# Nanobody changes at the surface of Acetobacter single-stranded DNA-binding protein

The nanobody covered a patch of β-strands and adjoining loops on the single-stranded DNA-binding protein of Acetobacter, a surface with acidic, basic and aromatic side chains. All structures and binding effects described here were predicted, not measured.

Target sequence: MPSVHVLTGHIGKNPEVHTFESGKQKASFSVAVNAGYMKDGEWQDETDWHDVVTFSPELIEKLTANPVKGRLVQVTGPLKPRKYTKQGESSPRTSWETIAFSRASVVFLGGKNTENDGGDNAG

Starting nanobody: QVQLVESGGGSVQAGGSLRLSCAASGYTFSDGDYAWFRQAPGKGDERVAVIMRVIGRINYADSVKGRFTISQDNAKNTVYLQMNSLKPEDTALYYCASKEAGSPSREYDNWGQGTQVTVSS

Predicted complex (target, then binder):
């Protein structure tokens, strides 16, 4: 049973696209989520970053048709662990990626400009 | 790696103004969070302002609201803190910090060395 992670936030920069020798593609980007907390009686706004990856050609087309940096999105998909080593450390750490399987796994909720690249809003 | 260098500190009388600068070097920064902290003698650190550029939010400590303004100039890779109506209690070492866009940690990744601000009565 895959996990399901739902997040709402802003895309940090336009997705990075990698093309494999087979011609298949992977796109990746990060989503900034506002997470606040109370410290010493004052509310502290904080940014939590979440990594998103997709192998869906239809979603990659949607994400690359127009600039998406700063767009508000909702992402749905399972979490997958990824190992990395932080500079200056000898032991690996784990981070998590949300895998967006389909065009519908990323929904644009609003933004600077509401013009569509292909008419796939709300529908 | 990002290196942060503060400037613009100094001495000023109460009621005066200063503008602090925090220049990033080593690469072009753009979309992370940038914050100003201060540490007064004998006190802990206080985050006085943060700009969360991707989310589009700015947050100020209650002690500086209405007097301090954080801003950013991407062409210069610089974050500013405009400090107006300065009070003696604003005397502190001011330093900036950044958190890179996409960072897996909530902790700030980079810290400057600081610039001293002294406000006399």
């Amino acid at each position: 049973m895959p996990s399901v992670h739902v997040l709402t936030g802003h895309i940090g920069k336009n997705p990075e696209v990698h093309t494999f020798e087979s011609g298949k593609q992977k796109a990746s980007f990060s989503v900034a989520v506002n997470a606040g907390y109370m410290k010493d009686g004052e509310w502290q706004d904080e940014t939590d970053w979440h990594d998103v990856v997709t192998f869906s050609p239809e979603l990659i087309e949607k994400l690359t048709a127009n600039p998406v940096k700063g767009r508000l999105v909702q992402v749905t998909g399972p979490l997958k662990p990824r190992k990395y080593t932080k500079q200056g450390e000898s032991s690996p750490r784990t981070s998590w990626e949300t895998i967006a399987f389909s065009r519908a796994s990323v929904v644009f909720l609003g933004g600077k400009n509401t013009e569509n690249d292909g008419g796939d809003n709300a529908g | 790696q990002v290196q942060l260098v503060e400037s613009g500190g100094g001495s000023v009388q109460a009621g005066g103004s200063l503008r602090l600068s925090c220049a990033a070097s080593g690469y072009t920064f753009s979309d992370g969070d940038y914050a100003w902290f201060r540490q007064a003698p004998g006190k802990g650190d206080e985050r006085v302002a943060v700009i969360m550029r991707v989310i589009g939010r700015i947050n100020y400590a209650d002690s500086v609201k209405g007097r301090f303004t954080i801003s950013q100039d991407n062409a210069k890779n610089t974050v500013y803190l405009q400090m107006n109506s300065l009070k003696p209690e604003d005397t502190a070492l001011y330093y900036c910090a950044s958190k890179e866009a996409g960072s897996p940690s909530r902790e700030y990744d980079n810290w400057g060395q600081g610039t001293q601000v002294t406000v006399s009565s």

Residues are numbered sequentially along each chain, and all changes were in the binder. Each variant was built on and compared with the reference, the best design up to that point.

## Variant 1: D33N, I55V, G102L

Binder D33 (CDR1) hydrogen-bonded to target T47, I55 (CDR2) lay against target A32, N34 and T47, and G102 (CDR3) grazed target S30, W49 and D51. Together, the changes were predicted to be very harmful. No reliable pose emerged, leaving the cause unresolved.

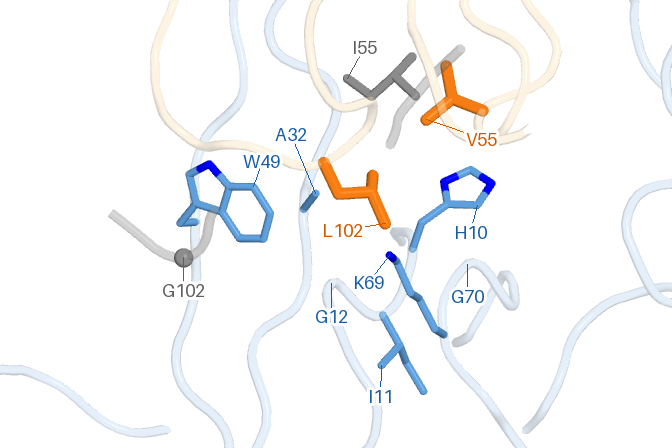
I55V and G102L near target H10, A32 and W49, with old side chains gray, new ones orange and target residues blue. Dashes in these pictures mark polar contacts in a single prediction; the description keeps to bonds found in a majority of the models.

## Variant 2: M52L, G102D, P104L

Binder M52 (CDR2) rested on target D45 and E46, while G102 and P104 (CDR3) made marginal contacts, the latter with target Y84. The variant was predicted to bind worse and could not be placed confidently. An aspartate near target D51 may have been repelled, but this was not tested alone.

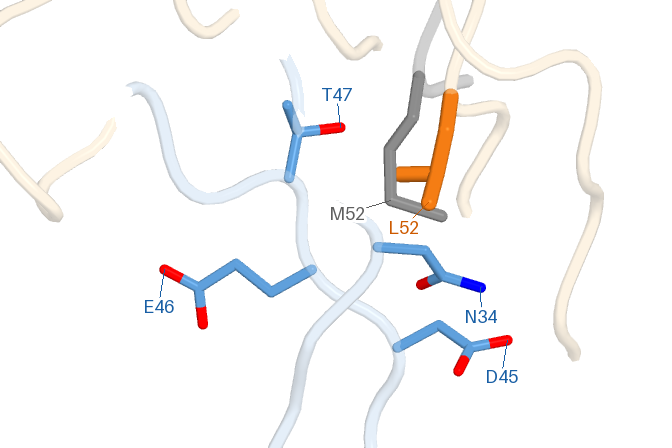
M52L beside target D45, E46 and T47.

## Variant 3: D31H, M52I, R57H

Binder D31 (CDR1) formed a salt bridge with target K69, M52 contacted target D45 and E46, and R57 (CDR2) brushed target N34 and D45. Predicted affinity decreased sharply. The pose was uncertain, although losing charges complementary to the target was a plausible cost.

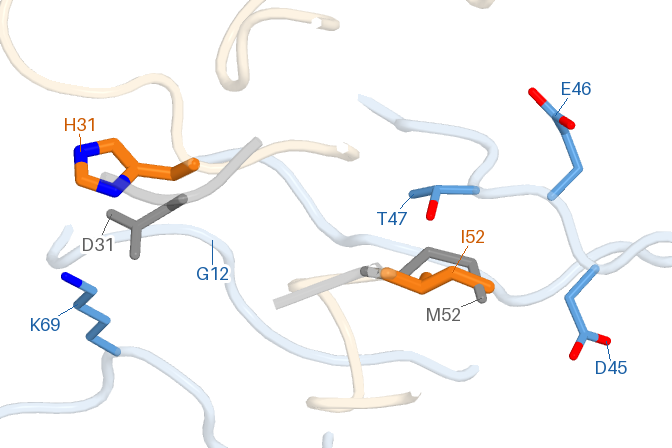
D31H and M52I laid onto the reference pose, near target D45, E46 and K69.

## Variant 4: S30D, M52L

Binder S30 (CDR1) had no steady contact, and M52 lay against target D45 and E46. This pair was predicted to strengthen binding, and the variant became the reference.

L52 kept the methionine's contacts, and D30 just reached target K13. Binder D33 gained a hydrogen bond to the target T47 backbone, while framework R47 lost its salt bridge to target E46. An acid near a lysine may have helped, but neither change could be credited separately.

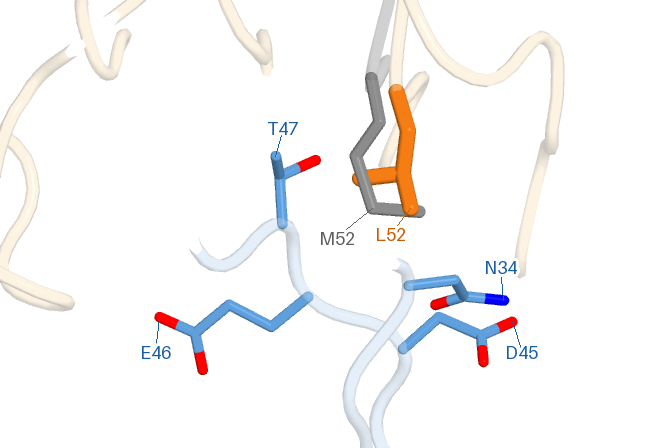
M52L with target N34, D45, E46 and T47.

## Variant 5: D33N, N59H

Binder D33 hydrogen-bonded to the side chain and backbone of target T47, and N59 (CDR2) sat against target D45. The changes were expected to reduce affinity.

Both new residues preserved those contacts, and binder R47 regained its salt bridge. Binder I55 shifted from target A32 and N34 to H10. These contacts did not clearly explain the decline.

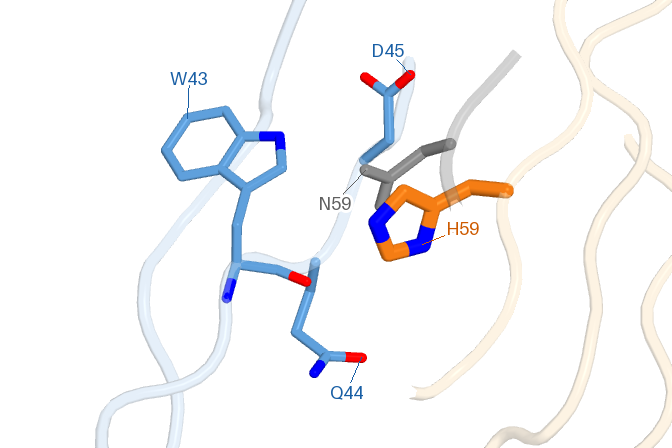
N59H near target W43, Q44 and D45.

## Variant 6: L52V, S103N, R106H

Binder L52 contacted target D45 and E46. In CDR3, S103 skimmed target W49 and R106 formed a salt bridge with target D48. Much weaker binding was predicted, with no dependable pose. Histidine, shorter than arginine and mostly neutral, would probably replace that bridge poorly.

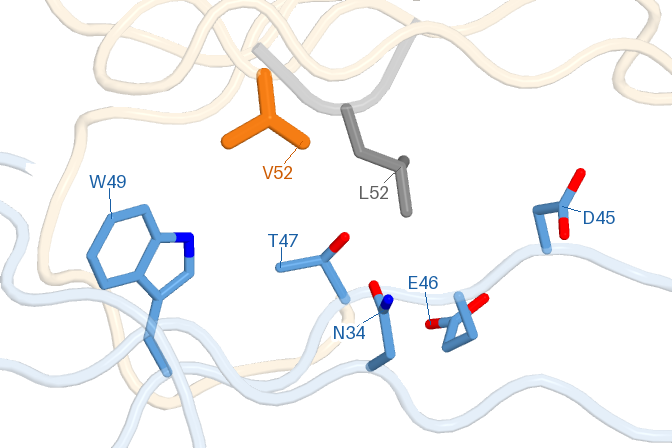
L52V near target D45, E46 and W49.

## Variant 7: S103H

Binder S103 made only slight contact with target W49. Histidine was predicted to be harmful.

H103 touched W49 just as lightly, while binder D33 lost its bond to the target T47 backbone and V54 (CDR2) left target G12. In this version of the loop, the larger ring apparently disturbed other contacts without finding a partner.

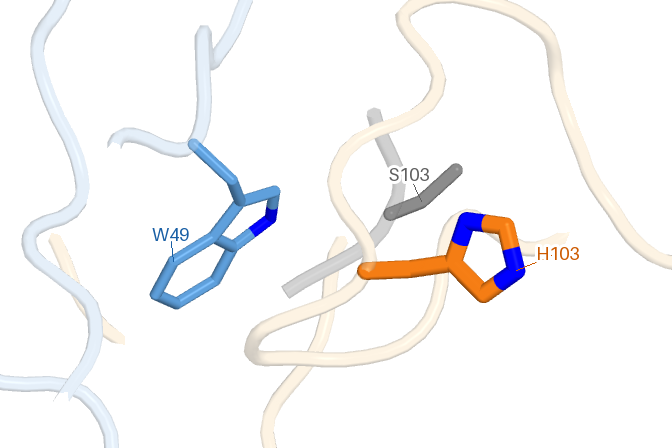
S103H beside target W49.

## Variant 8: V50Y

Binder V50 (CDR2) scarcely reached target D45. With tyrosine there, predicted affinity increased, and the change was carried forward.

Y50 packed against target D45 and hydrogen-bonded to target T47. Binder L52 moved from target D45 and E46 onto W49, and D33 exchanged its bond to the target T47 backbone for one to W49. Binder R47 again paired with target E46. Tyrosine probably spanned a gap that valine could not, supplying both a packing surface and a hydroxyl.

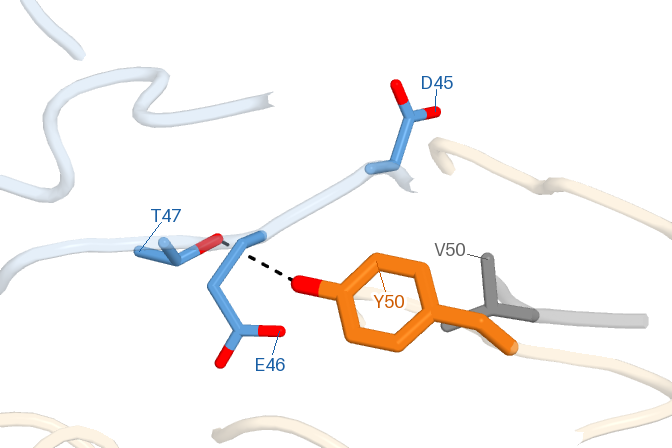
V50Y with target D45, E46 and T47.

## Variant 9: R57L, N59Y

Binder R57 lay against target N34, and N59 contacted target D45 and hydrogen-bonded to its backbone. The variant was predicted to bind far worse. No trustworthy pose was found, though less polar side chains may have suited this polar stretch poorly.

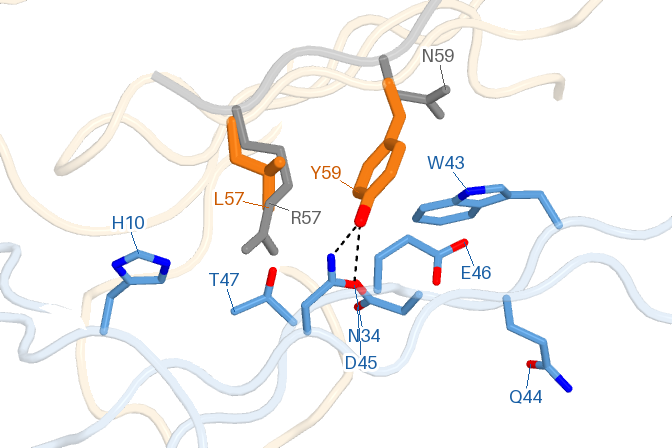
R57L and N59Y near target N34, Q44 and D45.

## Variant 10: G102T, S103H, P104S

Binder G102 grazed target S30, W49 and D51, S103 brushed target W49, and P104 had no steady contact. The combination was expected to enhance affinity and became the reference.

The backbones of H103 and S104 hydrogen-bonded to target D51. H103 also packed against target Y84, S104 bonded to the target W96 backbone, and T102 lightly touched target K13 and D51. Binder L52 added contact with target A32, and R57 bonded to target N34 and met D45. Binder D30 lost a salt bridge it had acquired with target K13, and R106 left target E46.

Since S103H alone had been predicted to weaken binding, its effect probably depended on its neighbors. Replacing proline frees a backbone NH, which may have helped the loop settle against target D51.

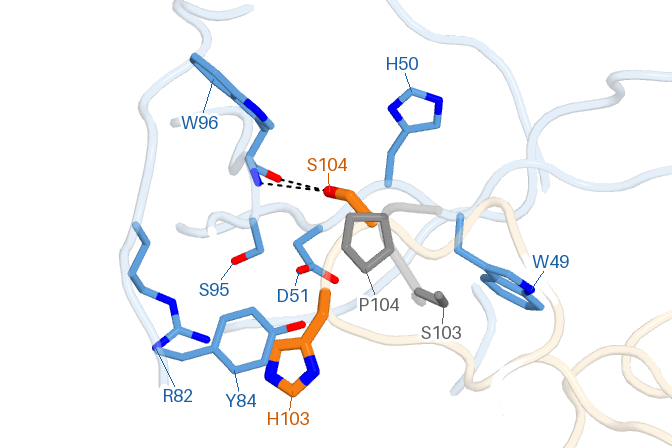
S103H and P104S near target D51, Y84 and W96, with the old binder laid onto the new pose.

## Variant 11: Y50V, K99R, H103P

Binder Y50 engaged target D45 and T47, and H103 engaged target D51 and Y84. K99 (CDR3) formed a salt bridge with target E46 and bonded to the T47 backbone. A large decrease in affinity was predicted, without a credible pose. Reversing V50Y probably contributed, and proline has no backbone NH to donate.

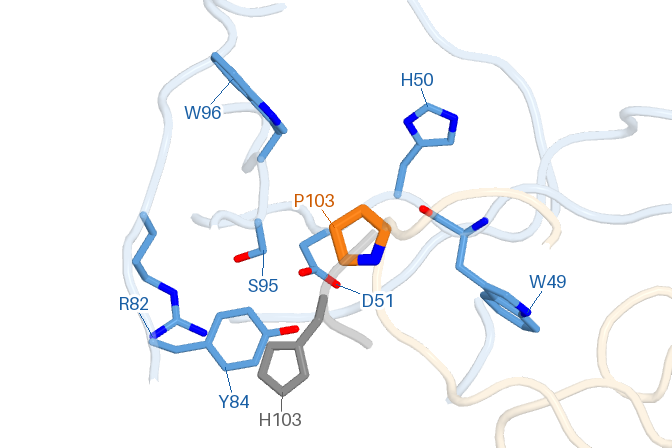
H103P laid onto the reference pose, near target W49, D51 and Y84.

## Variant 12: D33Y, S105T, R106V

Binder D33 hydrogen-bonded to target W49 but sat near the like-charged E46. S105 (CDR3) paired backbone to backbone with target W49, and R106 bound target D48 and H50. These changes were predicted to weaken binding greatly, and the pose was unreliable. Any relief of repulsion may have been outweighed by losing the arginine's polar contacts.

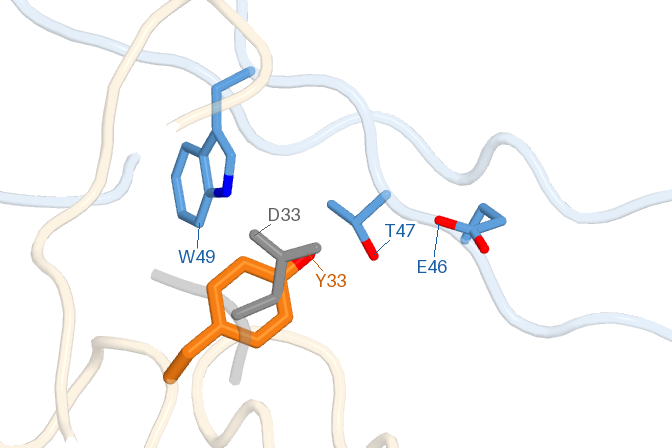
D33Y near target E46, T47 and W49.

## Variant 13: D31H, Y50E, N59L

Binder D31 paired with target K69, Y50 contacted target D45 and T47, and N59 bonded to the target D45 backbone. The set was expected to reduce affinity substantially. No convincing pose was obtained, but the changes removed a salt-bridging acid and introduced another acid near target D45, both plausible penalties.

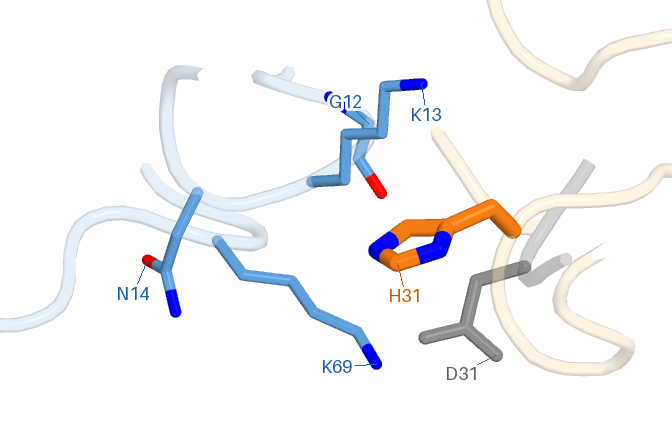
D31H laid onto the reference pose, near target K13 and K69.

## Variant 14: R57Y

Binder R57 hydrogen-bonded to target N34 and lay against target D45. This single change was predicted to be very harmful.

Y57 still packed against D45 and bonded to it instead of N34. Binder N59 switched its bond from the backbone of target D45 to the side chain. Because contact persisted, the loss of the N34 bond or of positive charge beside an acidic loop was a likely cause.

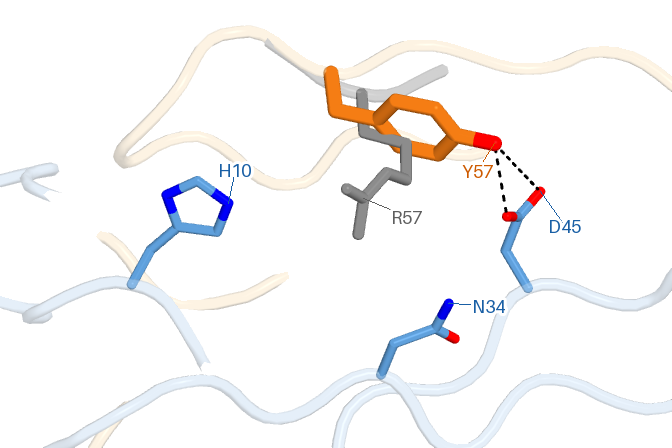
R57Y with target H10, N34 and D45.

## Variant 15: L52F, A101L, S105L

Binder L52 rested on target A32 and W49. A101 (CDR3) packed against target W49 and bonded through its backbone to target S30, and S105 paired with the W49 backbone. Predicted affinity fell steeply, and the binder's position was uncertain. The larger side chains may have crowded the space around W49.

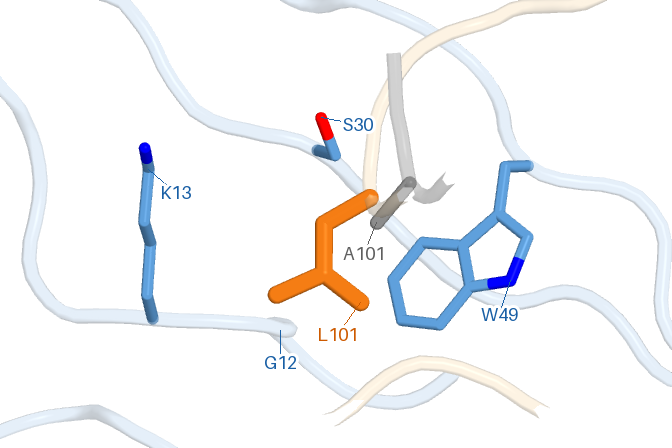
A101L near target K13, S30 and W49.

## Variant 16: K99R, H103P, D109S

Binder K99 bound target E46 and T47, H103 contacted target D51 and Y84, and D109 (CDR3) grazed target K86. The variant was predicted to bind much worse.

R99 kept the salt bridge but lost the T47 backbone bond. P103 left D51 and Y84 for target W49, and S109 had no steady contact. Binder A101 gained contact with target G12, but S105 lost its backbone pairing and R57 its bond to target N34. Proline may have distorted CDR3, although it was not tested alone.

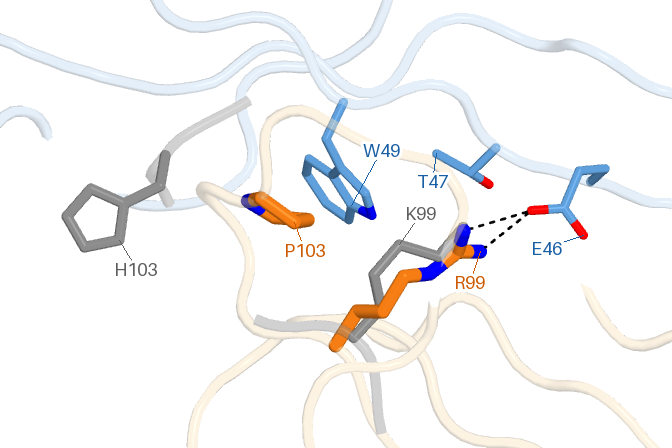
K99R and H103P near target E46, T47 and W49, with the old binder laid onto the new pose.

## The final design

Variant 10 was the best overall, carrying S30D, V50Y, M52L, G102T, S103H and P104S. It was predicted to bind far better than the starting nanobody, with moderate confidence in the modelled interface.

Final nanobody: QVQLVESGGGSVQAGGSLRLSCAASGYTFDDGDYAWFRQAPGKGDERVAYILRVIGRINYADSVKGRFTISQDNAKNTVYLQMNSLKPEDTALYYCASKEATHSSREYDNWGQGTQVTVSS

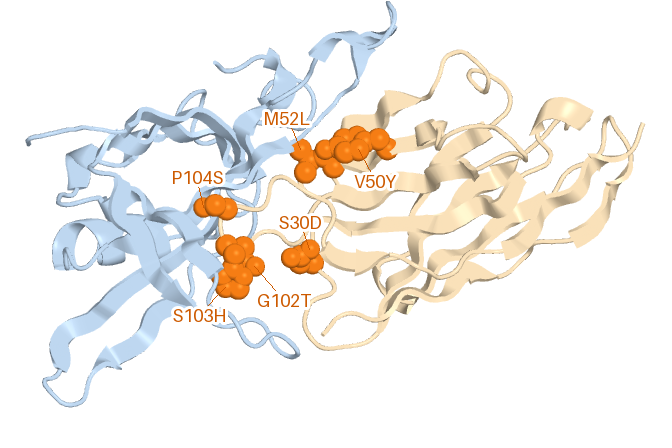
The final complex, with the target pale blue, the binder pale orange and side chains that differ from the start as orange spheres.

## What this target wants from a binder

The predictions favored positive charge along target D45 to D48, supplied by binder R47, R57, K99 and R106, and an acid at binder position 31 facing target K69. Tyrosine at binder position 50, reaching target D45 and T47, and arginine at 57 had the clearest support, because each was tested by a single change.

Around target W49, the predictions favored modest side chains: binder L52 and A101 for packing, and D33 and S105 for hydrogen bonds. They also favored T102, H103 and S104 as a unit, presenting the CDR3 backbone to target D51 and a ring to target Y84.

The models argued against tyrosine at binder position 57 and against S103H on its own. Less certainly, since the changes came in groups, they disfavored proline at 103, added bulk around target W49, replacement of binder D31 or R106, and new acids facing the target's acidic residues.